# A minibinder at the strand and loop surface of a DUF1566 protein

The surface covered by the binder consisted of several strands and neighbouring loops of a DUF1566 domain-containing protein from Comamonadaceae. All structures and outcomes below came from a predictive model, and nothing was measured experimentally.

Target sequence: MKVHPNTLPAVLPAFGSVIAGQGGMLAAILRGPIVDGIEQPPFALLVSDATEGEFEDIAWGEYGKDVPGTSSRTDGKANTEAMALTNCPAALRVRELVIDGHSDWYLPSLGELNSAAANVPELFSTEDYYWTSTQHSRLTAFVQDFEDGNSTWGDKGGERRVRAFRRTPLDALTT

Starting binder, 71 residues: RKTPFDLLEERIDSVEASGEDPEAAQILMQALAQVAGYRDPREFRAALREELEKAKDNPLVRSVLEQVLAQ

Predicted starting complex, target first:
Amino acid sequence: MKVHPNTLPAVLPAFGSVIAGQGGMLAAILRGPIVDGIEQPPFALLVSDATEGEFEDIAWGEYGKDVPGTSSRTDGKANTEAMALTNCPAALRVRELVIDGHSDWYLPSLGELNSAAANVPELFSTEDYYWTSTQHSRLTAFVQDFEDGNSTWGDKGGERRVRAFRRTPLDALTT
Amino acid sequence: RKTPFDLLEERIDSVEASGEDPEAAQILMQALAQVAGYRDPREFRAALREELEKAKDNPLVRSVLEQVLAQ
């Protein structure tokens, strides 16, 4: 069966199910990014298992220091790359991971983590906020709560949880 | 249209850029760190009033926090 651009597979695995060989569980199906004016195919958003991909007590970055290129509410991969260029601890922590042979882990954007909160809130701790890769200002970045499902601002020097995510093409869900 | 939180951040930037009172900028940054995360306007304002009481001795800090609270 051919998968047409911008279409979903005929059968999707359940949200929260482990996707064999991909290092994590299905958290969402998201629209592809715009590259050179062209919307790319939709992709599967995968959340790492907490035992391998969640870390406590991580600062987002330096409090008071603007990090350019981290304002996207939808592209956590791009945000994480920009954070890593300035040695933001939250980005460095997830980028060093190798899980199931995959090394393309990143810190989710606000929109990506919102999607996980909608689909698979049970996969996260309710005890603390999680960092997103979306900066709000030189002082704050967005955080996601899983107790009430709210997002708000956190001071960038404050220590919070991070959870690693990665993307995979939709055809990886059907094989 | 700015939230009180956005106003606080803008005032911190202005105070810091002026260079006139570096201590005030640091105090305001610490206050912002204490009030970050409050979504409920009543909780935000209550937390900010606590920071205002801590800053009785700095006129610029007091002026900024009172301006934010007045919004």

The target's strands contributed T140 and N150 through D155, and its loops included Y63 and H136 through L139. The binder met them with helix 1, helix 2 and the loop following helix 2. Each design was made from, and compared with, the best so far, called the baseline.

## Helices 1 and 2 and the adjoining loop

The first design combined F5L, E16D and R39S. Binder F5 had packed against target T140 and W153, E16 had formed a salt bridge with target R138, and R39 had rested on target N150 and T152. The predicted effect on affinity was strongly detrimental. The model could not place the variant reliably. Each mutation shortened a contacting side chain, but their individual costs could not be separated.

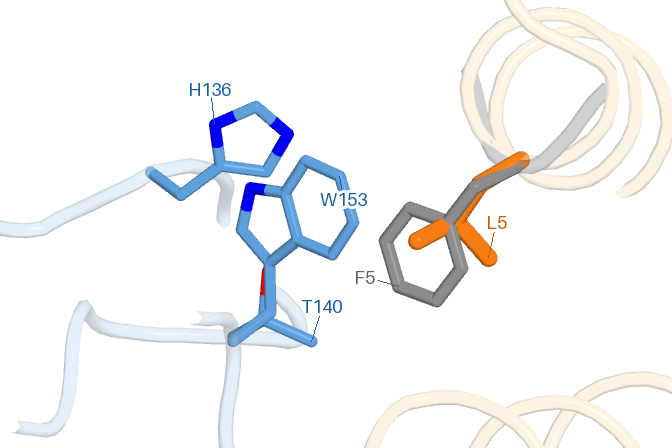
F5L laid onto the earlier design's pose near target H136, T140 and W153, with the old side chain gray, the new one orange and target residues blue. These views use one predicted model apiece and draw its polar contacts as dashes; the text counts only contacts that most of the models share.

L32Q replaced a helix 2 leucine that packed against target Y63 and L139. Relative to the baseline, it greatly reduced predicted binding. No dependable binding arrangement emerged, probably because a polar amide was poorly suited to lying between aromatic and aliphatic side chains.

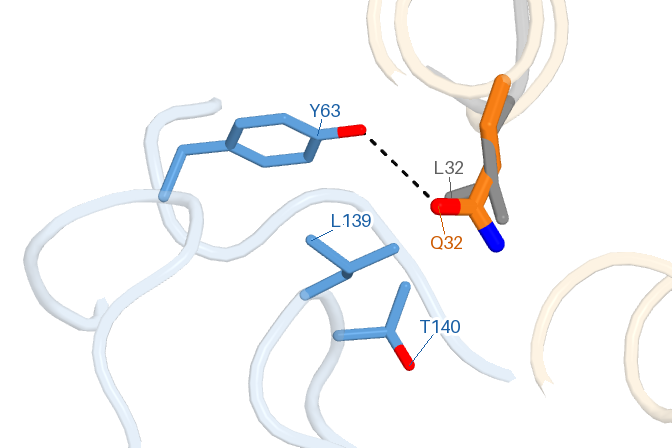
L32Q with target Y63, L139 and T140.

D13E lengthened a helix 1 residue that formed a salt bridge with target R138. The variant was expected to bind much less tightly than the baseline. Its position on the target became uncertain. Since the charge was preserved, the pairing may have depended on aspartate's shorter reach.

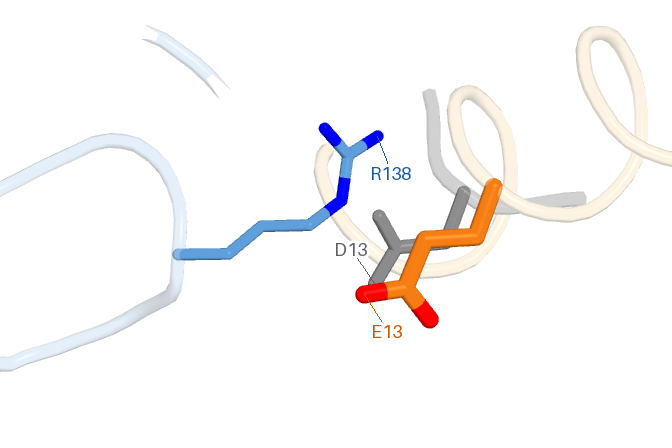
D13E with target R138.

D6E extended another helix 1 aspartate, which only grazed target H136. Predicted affinity decreased relative to the baseline. The glutamate made no persistent contact with the target, although losing so marginal an interaction did not clearly explain the decline.

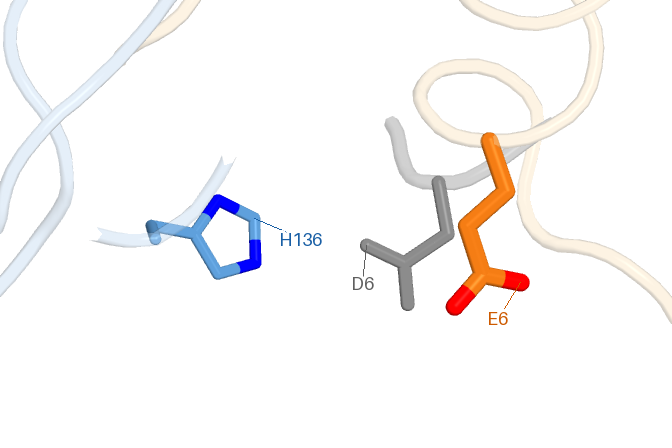
D6E with target H136.

A33G removed the methyl group of a helix 2 alanine that lay against target Y63 and D155 and also made a backbone hydrogen bond to Y63. Per the model, it probably lowered affinity by a large margin. The complex was no longer well defined. Glycine likely both sacrificed packing and loosened the helix.

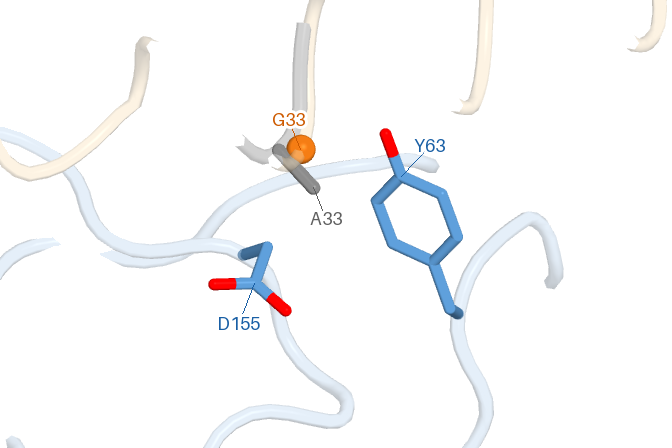
A33G with target Y63 and D155.

D6L put a hydrophobic side chain in place of the aspartate that brushed target H136. Its computed effect on affinity was severely detrimental. No reliable placement was found, and the aspartate's faint contact offered little explanation for so large a change.

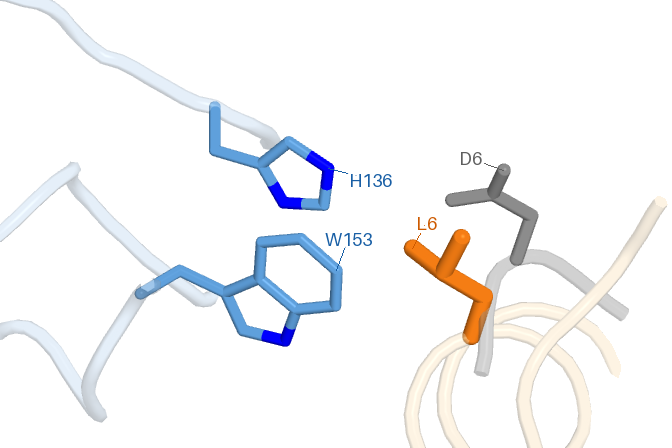
D6L with target H136 and W153.

R39K exchanged the binder's loop arginine, which lay on target N150 and T152, for another positive residue. This sharply reduced modelled binding compared with the baseline. The binder's orientation was left unresolved. Charge alone was apparently insufficient, perhaps because lysine lacks arginine's flat guanidinium group for lying across a strand surface.

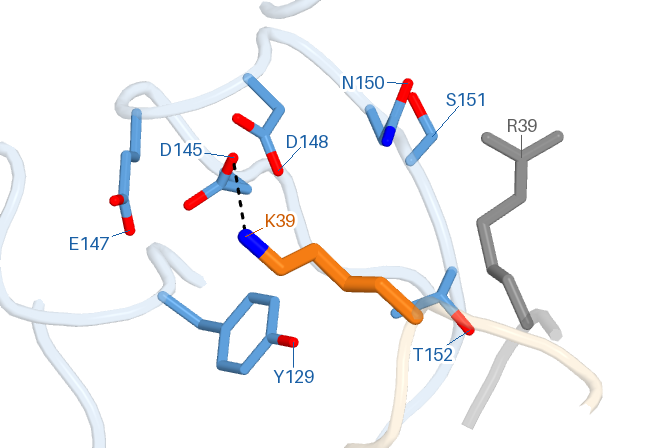
R39K with target Y129, D145, E147, D148, N150, S151 and T152.

A33P introduced proline at the alanine that packed on target Y63 and D155 and hydrogen-bonded to Y63 through its backbone. The variant was expected to bind more tightly, and it became the baseline. P33 retained the packing but not the hydrogen bond. Proline usually disrupts helices, but here, near the end of helix 2, its rigid nonpolar ring may have fixed a useful backbone shape against the tyrosine.

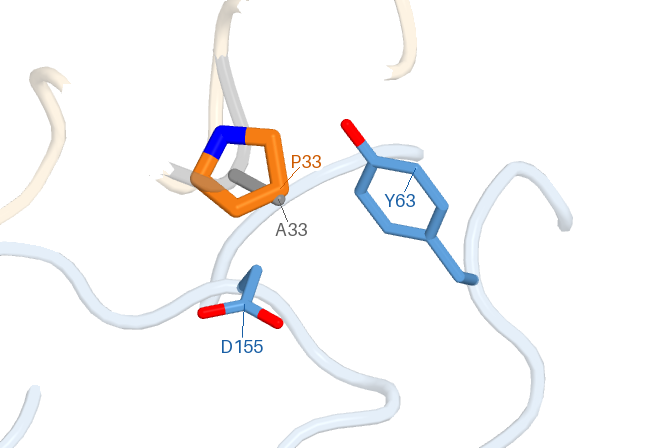
A33P with target Y63 and D155.

## Position 6 and the binder's outer positions

D6L was next tested with P33 present, where binder D6 formed a hydrogen bond to target H136. Predicted affinity decreased relative to this baseline. L6 packed on target W153, while binder E9 gained a hydrogen bond to H136 and binder R39 lost its packing on target S151. Leucine had been unfavorable in both backgrounds, suggesting that hydrophobic contact did not compensate for removing the polar side chain.

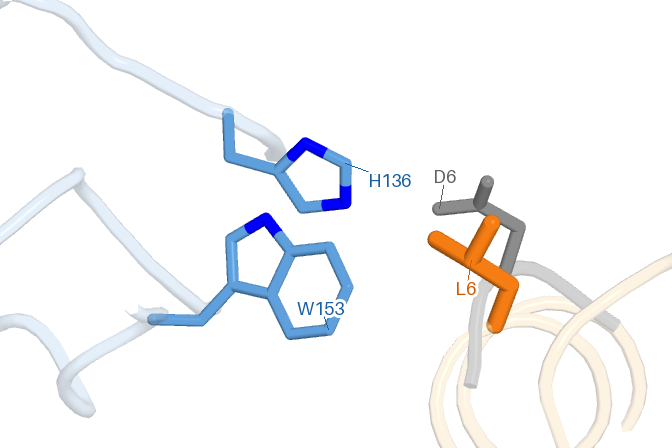
D6L in the P33 background, with target H136 and W153.

The following design combined K2E, D6E and Q30E. Binder K2, in the N-terminal loop, and Q30, in helix 2, had no lasting target contacts, whereas D6 hydrogen-bonded to H136. Per the model, the combination probably boosted affinity, and all three mutations were carried forward. E6 packed on target W153, and E2 and E30 remained unengaged. Binder R39 gave up its contacts with target S151 and T152 and formed salt bridges with target D145 and D148. The added negative charge or this rearrangement may have helped. No single mutation could be credited, particularly as D6E alone had been unfavorable in the starting binder.

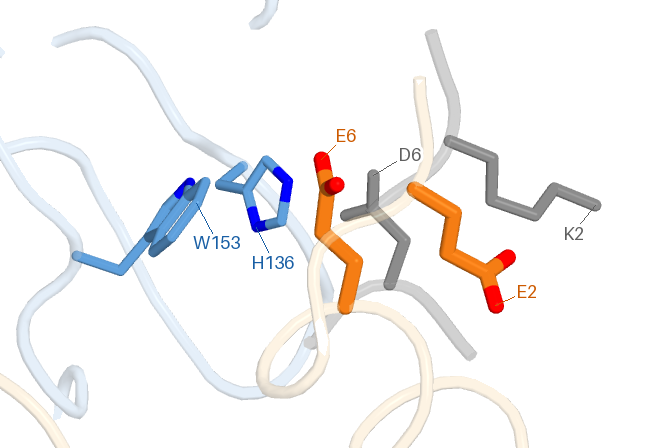
D6E and K2E with target H136 and W153.

A25N and Q26R in helix 2 were combined with S63A in binder helix 4, all at positions without stable target contacts. Essentially no effect on affinity was expected, and the baseline was kept. The new side chains also stayed clear of the target. Binder L32 regained packing on target L139, which had lapsed in the baseline, while binder G37 lost a backbone hydrogen bond to target Y129 and R39 lost its salt bridges. Those bridges therefore seemed dispensable, unless the packing offset their loss.

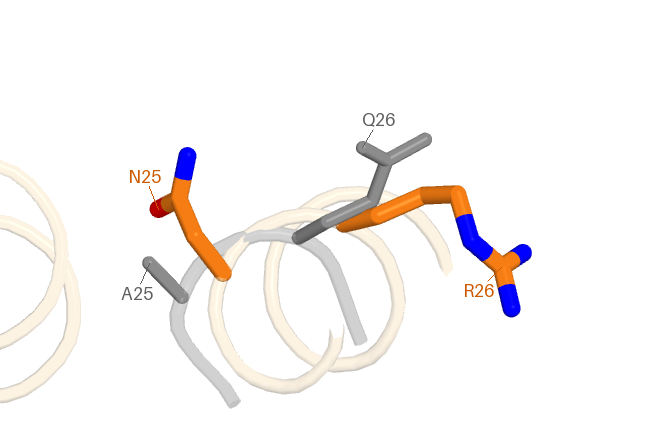
A25N and Q26R, with no target residue close enough to be drawn.

## Contacts around target W153, Y63 and L139

A36V enlarged a binder loop residue that only skimmed target W153 and D155. It improved predicted binding relative to the baseline and was retained. V36 packed against target W153, G154 and D155, and binder L32 recovered its contact with L139. Binder G37 traded its backbone hydrogen bonds with target Y129 and W153 for one with T152. Valine's branched side chain probably filled space that alanine had left open over the strand, where G154 has no side chain.

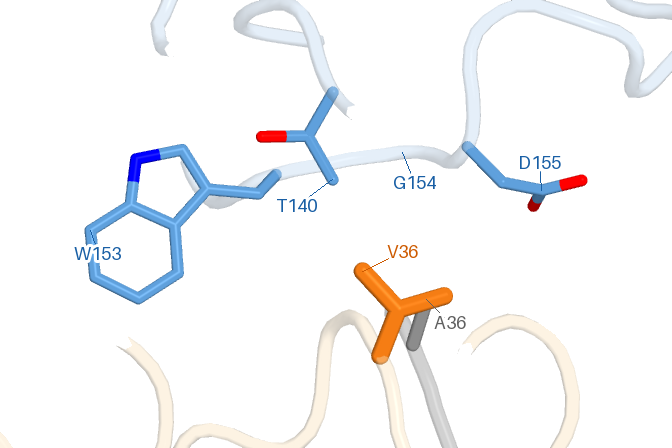
A36V with target T140, W153, G154 and D155.

P33S replaced the proline that sat against target Y63 and D155. The variant was expected to bind far less tightly than the baseline. The model no longer settled on a binding mode. Serine and glycine had both fared poorly here, consistent with a preference for a compact nonpolar side chain and a restrained backbone.

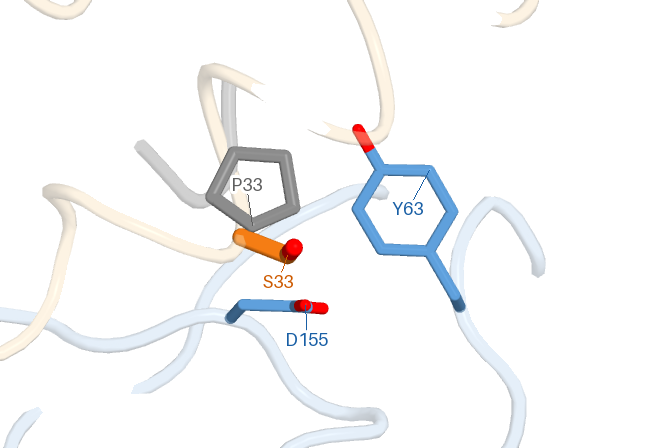
P33S with target Y63 and D155.

I12E placed an acid at the helix 1 isoleucine that packed on target L139. Predicted affinity fell steeply relative to the baseline. The variant could not be positioned with confidence. Although target R138 was nearby, pressing a carboxylate against a leucine probably cost both hydrophobic contact and hydration.

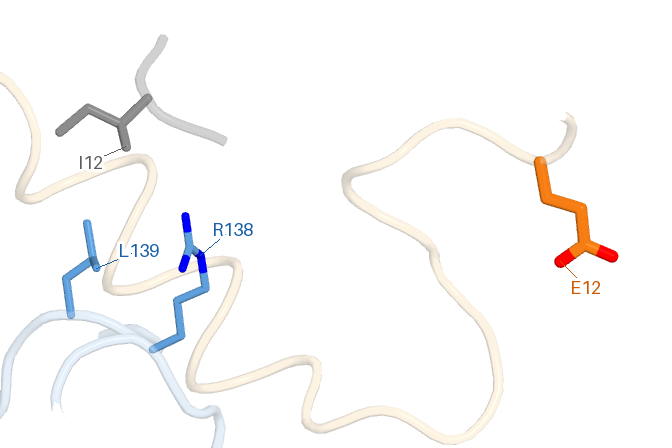
I12E laid onto the earlier design's pose, with target R138 and L139.

D13W, L32V and G37N were introduced together. Binder D13 had been paired with target R138, L32 had packed on target Y63 and L139, and G37 had made a backbone hydrogen bond to target T152. Per the model, the set probably lowered affinity greatly. W13 lay against R138 without a salt bridge, V32 reached only Y63, and N37 hydrogen-bonded to target R160 instead. Binder I12 also lost contact with L139. The missing charge pair and reduced coverage of L139 were plausible causes, but no mutation was isolated.

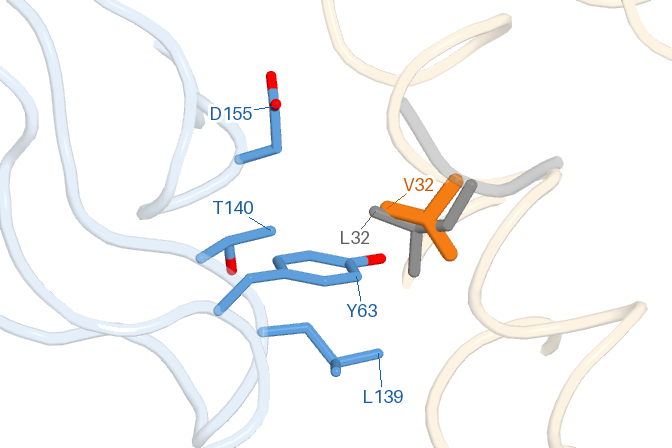
L32V with target Y63, L139, T140 and D155.

## The resulting interface

The best design carried K2E, D6E, Q30E, A33P and A36V. Its interface was modelled with confidence, and its predicted binding was far better than that of the starting binder.

Final binder: RETPFELLEERIDSVEASGEDPEAAQILMEALPQVVGYRDPREFRAALREELEKAKDNPLVRSVLEQVLAQ

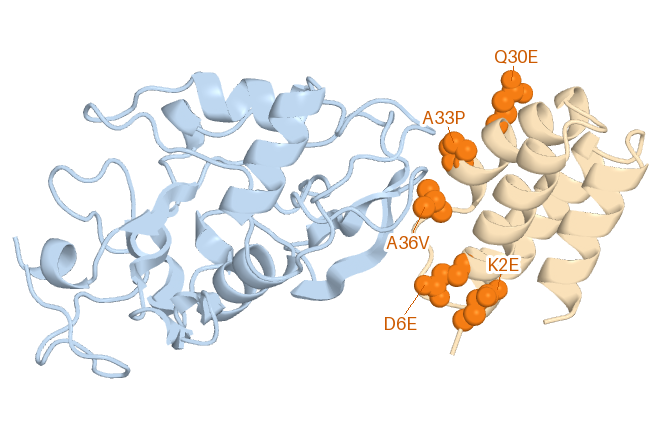
The whole final complex, with the target pale blue, the binder pale orange and side chains that differ from the start shown as orange spheres.

The predictions favored nonpolar coverage of target Y63 and L139, supplied by binder I12, M29 and L32, with a rigid proline at position 33 against Y63 and D155. Around target W153, they favored valine at position 36 in a design that kept aromatic F5 and placed E6 against H136 and W153.

Polar contacts completed the preferred interface. Binder D13 and E16 paired with target R138, E9 hydrogen-bonded to target H136, S137 and T140, the G37 backbone bonded to target T152, and R39 lay on target N150. Of these positions, only 13 and 39 were mutated alone, and the model preferred aspartate to glutamate and arginine to lysine, respectively.

The predictions argued against polar or charged replacements at binder positions 12 and 32, glycine or serine at 33, and leucine at 6. They favored preserving side-chain length and shape, as well as charge, at the established polar contacts, and adding modest nonpolar bulk where a small residue only just reached the strand.